# Nanobody mutants against a MarR family transcriptional regulator

The target is a MarR family transcriptional regulator from Pseudomonadota, possibly a single domain of it.

Target sequence: MLIHCKRAYEPAMADDGQRFLVDRLWPRGVSHERLQAQWLKEVAPSNELRQWFDHRAERWDEFRQRYWRELAAQPRSLAPLRDALAAGPVTLVYGARDTGHNQAVALRDYLLAHPRRAA

Starting nanobody (VHH), numbered sequentially like the target: QVQLVESGGGSVQAGGSLRLSCAASGQTLSTYSVGWFRQAPGKEREGVAALNGKYGWEYYADSVKGRFTVSLDNAKNTVYLQMNSLKPEDTALYYCAAPKPGAFIRLLPSTYAYWGQGTQVTVSA

Predicted complex (target, then binder):
Amino acid sequence: MLIHCKRAYEPAMADDGQRFLVDRLWPRGVSHERLQAQWLKEVAPSNELRQWFDHRAERWDEFRQRYWRELAAQPRSLAPLRDALAAGPVTLVYGARDTGHNQAVALRDYLLAHPRRAA
Amino acid sequence: QVQLVESGGGSVQAGGSLRLSCAASGQTLSTYSVGWFRQAPGKEREGVAALNGKYGWEYYADSVKGRFTVSLDNAKNTVYLQMNSLKPEDTALYYCAAPKPGAFIRLLPSTYAYWGQGTQVTVSA
């Protein structure tokens, strides 16, 4: 199961697989055609959690735990990501400047820890 | 295998409208993605619009956004491309295409495996 995390401002590449924007807000200055990603707004952190985190790396561990609880509470919102992963590589696209402490990284880790049960 | 047949092409004056149809057989489009592509003489085939049949997601090239709309009729297993405010530069042979089952949705021809024969759209000034 191959999941990439990539900033919205980096070029889309053929080996990205299916691309999903996992921000609640659309990245400034990037057209829909250029981004070539499906916006999955519903898997993004809640506005409350996003605002509380405010890109503060010292809050990362708690952010991750709280975001994982949000994801567990809405498992159907992950269906498009799980379908795409069954078909090949996936890239989670995000706008944040911190490449190590953002919701795409936390979501990737969640999906790796909670794979869909095989039929 | 899926078979795709386009229809609805024709000649229209600039500012006019046309609706293209892409009828599918062999597989239901509610589990497939369908892309619309076009090719003008001497140019490469380019993506116009695409629809994810399962989730209803729509994709558009910037050059057609706001003017073209893609939709699915599950009962007829048919995808439509409604083209409004047509311009002479929209003149091309239009194709519908489907990727392999479970494959990626993009506006790139290389990600599609099954192609219709095409329908001509001609927009005069």

All structures and effects here are computed, by comparing predicted interfaces, and none is measured.

## CDR2 and CDR3 across the target surface

The G102P change in CDR3 leaves predicted affinity essentially unchanged. Glycine only grazes target Q18 and A87, whereas proline packs against A87. Elsewhere, binder R106 loses its hydrogen bond to the backbone of target G17, which may offset the added packing. The starting design remains the template, the best design so far on which each mutant is built.

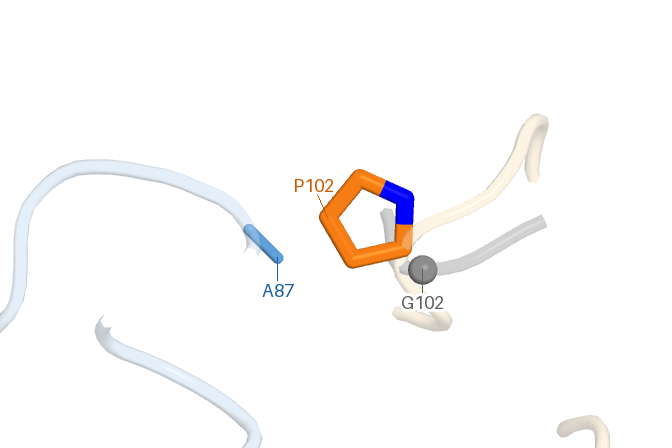
G102P beside target A87, with the old side chain in gray, the new one in orange and target residues in blue. The close-ups each come from a single predicted structure, whose polar contacts are dashed; some don't hold up in repeat predictions, and the text doesn't count them.

Combining Y55R in CDR2 with G102S lowers predicted affinity. In the template, Y55 lies against target P80 and hydrogen-bonds to target D83. Arginine could in principle pair with that aspartate, but it lacks a ring to lay against the proline. The mutant has no reliable modelled placement, so neither change can be assessed separately, and both are dropped.

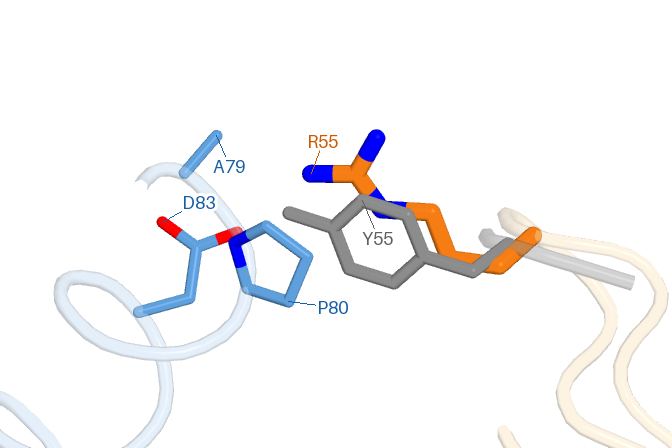
Y55R laid onto the template's pose, near target A79, P80 and D83.

With N52Y in CDR2 and L107F in CDR3, predicted affinity is higher. Neither original residue has a steady contact with the target. Y52 now packs against target Q18 and hydrogen-bonds to it, while F107 packs against target E33 and makes a backbone hydrogen bond to target Q36. The larger aromatic side chains plausibly reach surface that the smaller ones miss.

The pose also shifts: binder I105 meets target R19 and Q36, binder R106 settles against Q36 and loses its bond to target G17, and binder F104 no longer packs on Q18. This comparison cannot divide the credit between the two changes, and both enter the template.

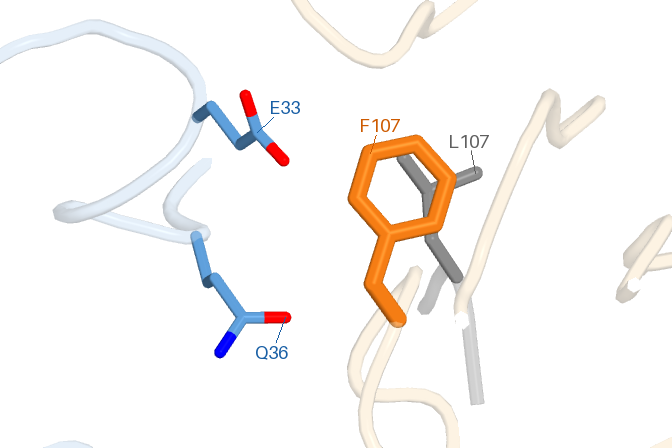
L107F with target E33 and Q36.

Predicted affinity is much lower for the Y55M and R106K mutant. Methionine cannot supply the hydrogen bond from Y55 to target D83. Lysine keeps the charge of R106 but lacks its broad guanidinium group, and the arginine packs on target Q36 and bonds to the backbone of target A37. Either loss could matter, but the modelled complex is too uncertain to tell. The template is retained.

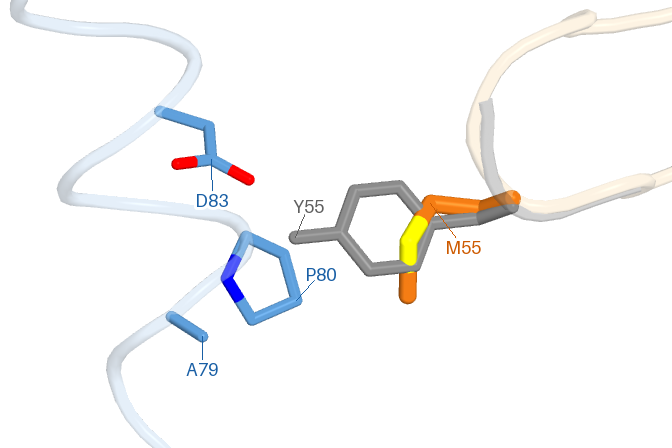
Y55M superposed on the template's pose, with target A79, P80 and D83.

Y55L together with I105L also gives a much lower predicted affinity. Leucine at 55 offers a hydrophobic surface for target P80 but no hydroxyl for D83. At 105, it moves the branch point of a side chain that fits against target R19 and Q36. No dependable pose emerges, and neither change is kept. Loss of Y55 is a shared suspect in these uncertain complexes, although it always comes with a second change.

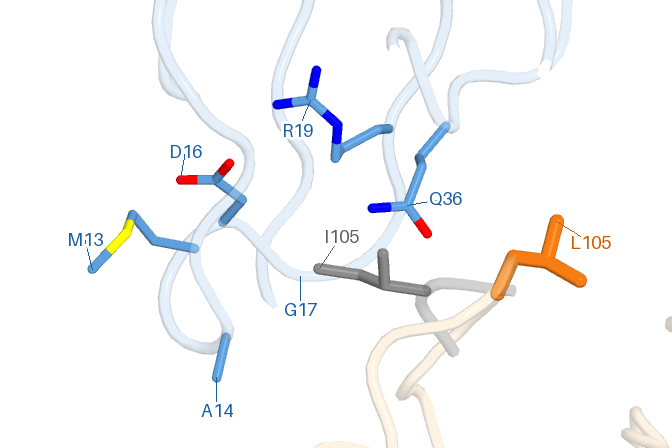
I105L laid onto the template's pose, among target M13, A14, D16, G17, R19 and Q36.

## Around target A14, Q18 and Q36

Reverting F107L while adding T111L, both in CDR3, results in lower predicted affinity. L107 has no steady contact where phenylalanine engages target E33 and Q36, and L111 simply packs on target A14 as threonine does. The pose shifts, removing the bond from binder Y52 to target Q18 and the packing of binder I105. It also brings binder R106 against target R19, a probably unfavorable meeting of positive charges. The template stays as it is.

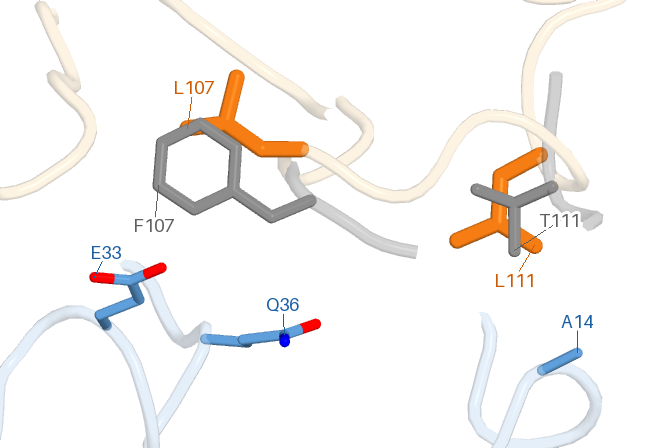
F107L and T111L with target A14, E33 and Q36.

The single change R106F raises predicted affinity greatly. Arginine packs on target Q36 and hydrogen-bonds to the backbone of A37, whereas phenylalanine gives up that bond and packs on both residues. A rigid, neutral side chain appears to suit this patch better than a long, charged one, perhaps because a charge with no acidic partner is costly to bury. This mutant becomes the template.

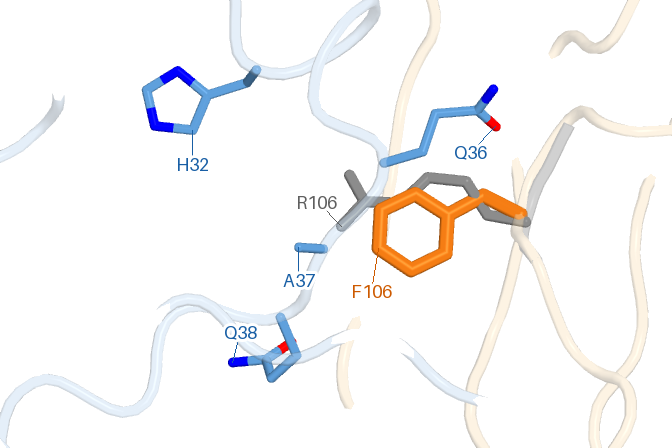
R106F near target H32, Q36, A37 and Q38.

Y52R, in CDR2, lowers predicted affinity. Arginine preserves the hydrogen bond to target Q18 but loses the packing that tyrosine provides. Since this is the only change, it suggests that the ring's contact with the glutamine contributes something that a polar bond alone does not replace. Y52 is retained.

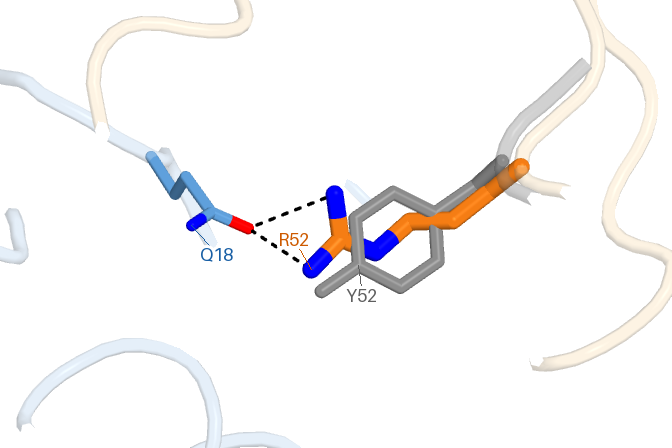
Y52R beside target Q18.

When F107L is made alone, predicted affinity is much lower. The backbone hydrogen bond to target Q36 survives, as it needs no particular side chain, but the packing on target E33 disappears. Binder W57 also loses contact with target L40, while binder I105 picks up target M13. The phenyl ring therefore seems to matter, both for covering E33 and possibly for seating the rest of the interface. The template keeps F107.

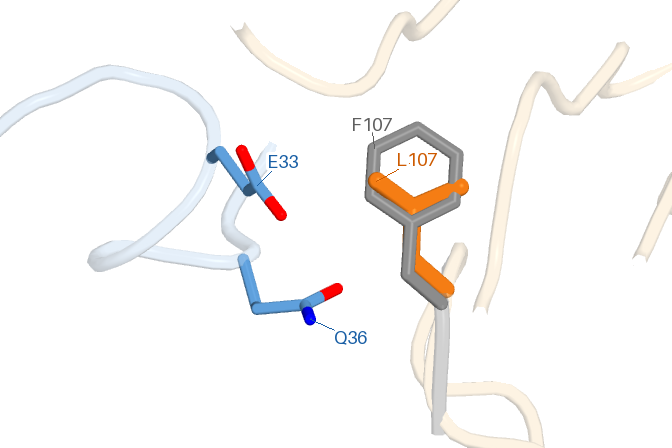
F107L with target E33 and Q36.

The mutant carrying F106Y and S110E, both in CDR3, has a higher predicted affinity. Tyrosine retains the packing on target Q36 and A37 and adds hydrogen bonds to the backbone of target H32, Q36 and A37, chemistry that suits a hydroxyl-bearing ring. Residue 110 only brushes target A14, as either serine or glutamate. The contacts point toward Y106, but its effect is not isolated. Both changes are carried forward.

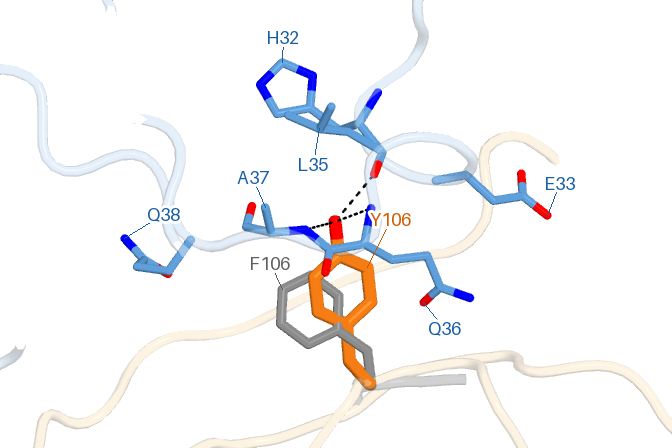
F106Y beside target H32, E33, L35, Q36, A37 and Q38.

## CDR2 tyrosines and lightly touching CDR3 residues

Y55T paired with G102F brings a large fall in predicted affinity. Threonine has a hydroxyl but is probably too short to reproduce the contacts of Y55 with target P80 and D83. Phenylalanine adds considerable bulk where glycine skims target G17, Q18, A87 and P89. Without a trustworthy pose, lost contact and crowding both remain possible explanations. Neither change is adopted.

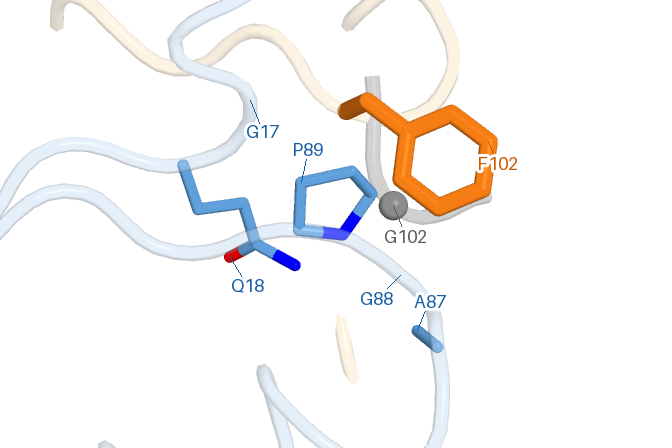
G102F near target G17, Q18, A87, G88 and P89.

Predicted affinity is far lower with Y59K in CDR2 and E110F in CDR3. Y59 both packs against target Q38 and hydrogen-bonds to it, a combination that a flexible lysine may struggle to match. E110 makes little contact, though replacing it with a large hydrophobic residue could affect the loop. The nanobody cannot be placed with confidence, so the cause is unresolved and the template stands.

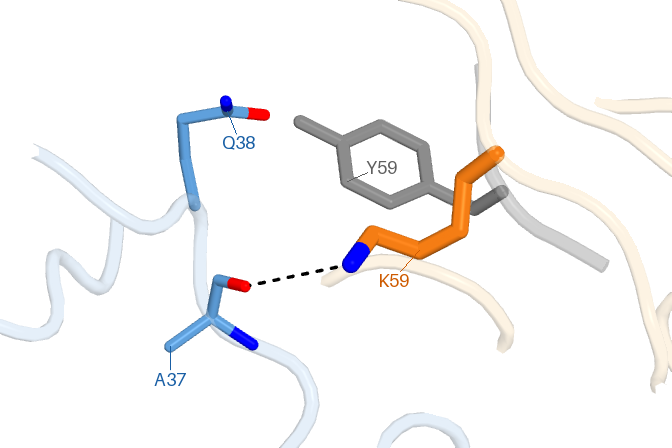
Y59K near target A37 and Q38.

For F104N, in CDR3, predicted affinity is much lower. Both side chains make only glancing contact with target G17 and Q18, so direct contacts do not explain the result. The losses appear elsewhere: binder Y52 no longer bonds to target Q18, binder I105 leaves target G17, and binder Y106 loses its bond to the backbone of target Q36. F104 may support the loop's shape and position its neighbors, and it is retained.

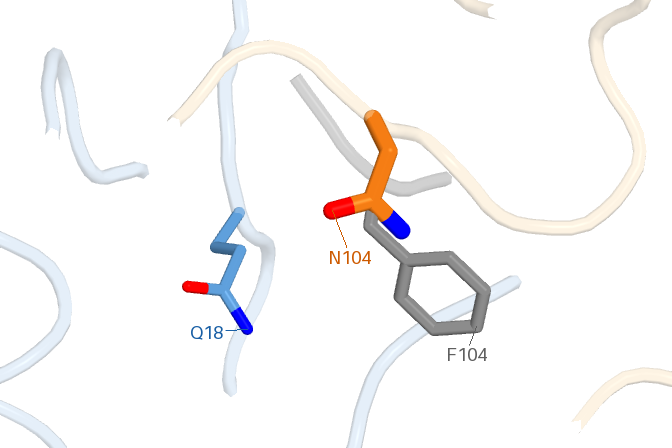
F104N beside target Q18.

## The stretch from target H32 to L40

W57Y in CDR2, combined with the reversion Y106F, sharply lowers predicted affinity. Tryptophan spans target F20, Q38, L40 and P80, while the smaller tyrosine reaches only Q38 and L40. F106 keeps its packing but loses the bonds to the target backbone. Binder Y59 also loses its bond to Q38, and binder I105 replaces L108 against target A14. Since phenylalanine serves well at 106 in an earlier template, W57Y may account for much of the fall, though it is not tested alone. Both changes are discarded.

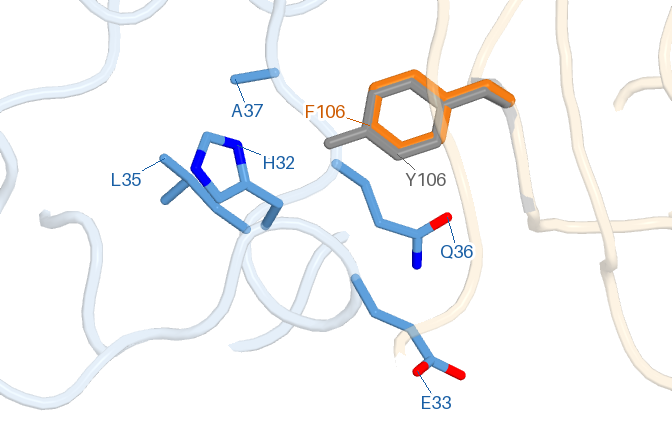
Y106F with target H32, E33, L35, Q36 and A37.

The K54R and Y106S mutant has a much lower predicted affinity. K54, in CDR2, forms a salt bridge with target D83, and arginine preserves that charge in a different geometry. Serine keeps a hydroxyl at 106 but has neither the reach nor the packing surface of tyrosine. The modelled pose is unreliable, leaving the share of each change unknown, and the template is unaltered.

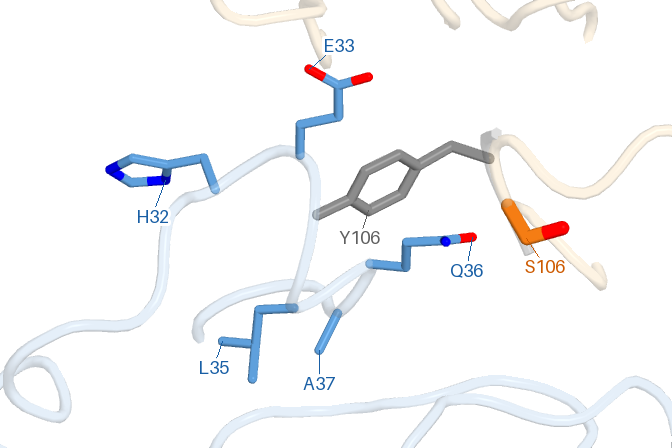
Y106S near target H32, E33, L35, Q36 and A37.

With V34M in CDR1 and Y106P, predicted affinity is about level with the template. Residue 34 has no steady target contact in either form. Proline packs on target Q36 but gives up the packing on A37 and the tyrosine's hydrogen bonds, so the contacts do not explain the even result. Proline may stiffen the loop in a useful shape, or M34 may compensate from within the nanobody. The changes are not adopted, but they show that the Y106 bonds are dispensable in at least this setting.

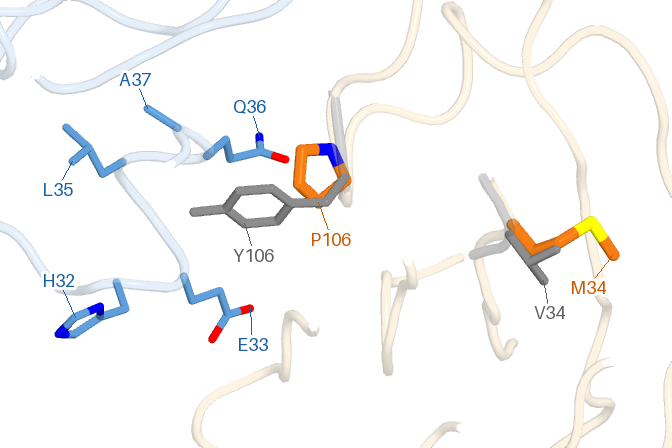
Y106P and V34M, with target H32, E33, L35, Q36 and A37.

Y59L, in CDR2, leaves predicted affinity much lower. Leucine packs against target H32 and gives up both the packing and the hydrogen bond at target Q38. Binder Y106 switches from the target backbone to Q38, while binder D62 gains a bond to target S31 and binder I105 meets target A14. These new contacts evidently do not compensate, suggesting that Y59 both engages Q38 and helps to organize the surrounding interface. Y59 is kept.

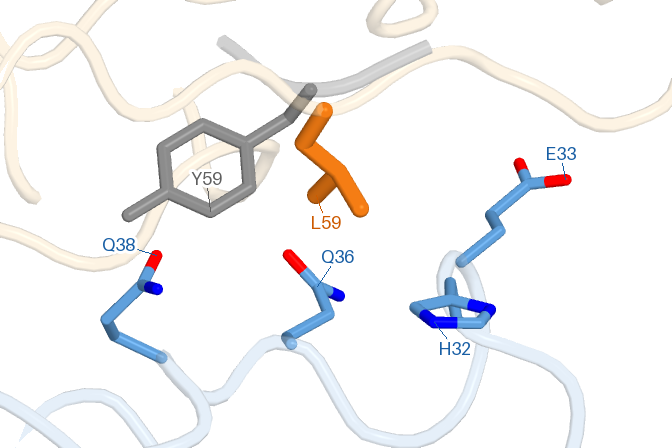
Y59L with target H32, E33, Q36 and Q38.

## The interface as a whole

The best design carries N52Y, R106Y, L107F and S110E. Its modelled interface is confident, and its predicted affinity is much higher than that of the starting nanobody.

Final sequence: QVQLVESGGGSVQAGGSLRLSCAASGQTLSTYSVGWFRQAPGKEREGVAALYGKYGWEYYADSVKGRFTVSLDNAKNTVYLQMNSLKPEDTALYYCAAPKPGAFIYFLPETYAYWGQGTQVTVSA

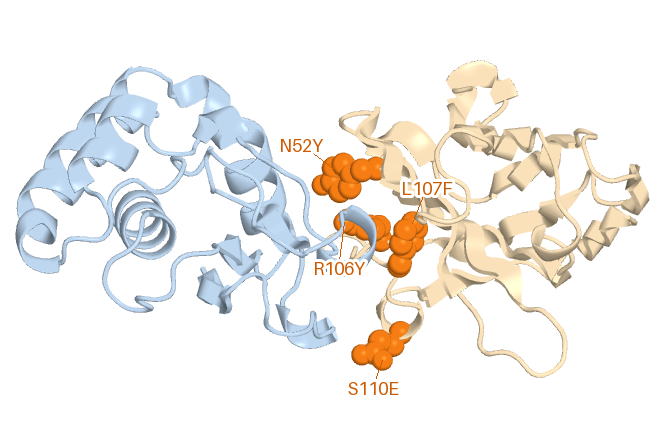
The final complex, with the target in pale blue, the binder in pale orange and side chains that differ from the start as orange spheres.

In CDR2, the predictions favor aromatic side chains that combine packing with hydrogen bonding: Y52 at target Q18 and Y59 at target Q38, each supported by a single-change mutant. They also favor keeping Y55 at target P80 and D83, the broad W57 ring across target F20, Q38, L40 and P80, and the positive K54 opposite D83, although this evidence comes only from paired changes.

In CDR3, they favor phenylalanine at 107 against target E33 and a neutral ring at 106 against target Q36 and A37. Tyrosine at 106 adds bonds to the target backbone, though proline performs comparably alongside V34M. Binder I105, L108 and T111 supply further packing, I105 on target G17, R19 and Q36 and the others around target A14. No separate benefit is established for E110.

The predictions argue against arginine at 52 or 106, leucine at 59 or 107, and giving up Y55. They also argue against treating a residue with little target contact as free to change: F104 hardly touches the target, yet replacing it with asparagine greatly lowers predicted affinity.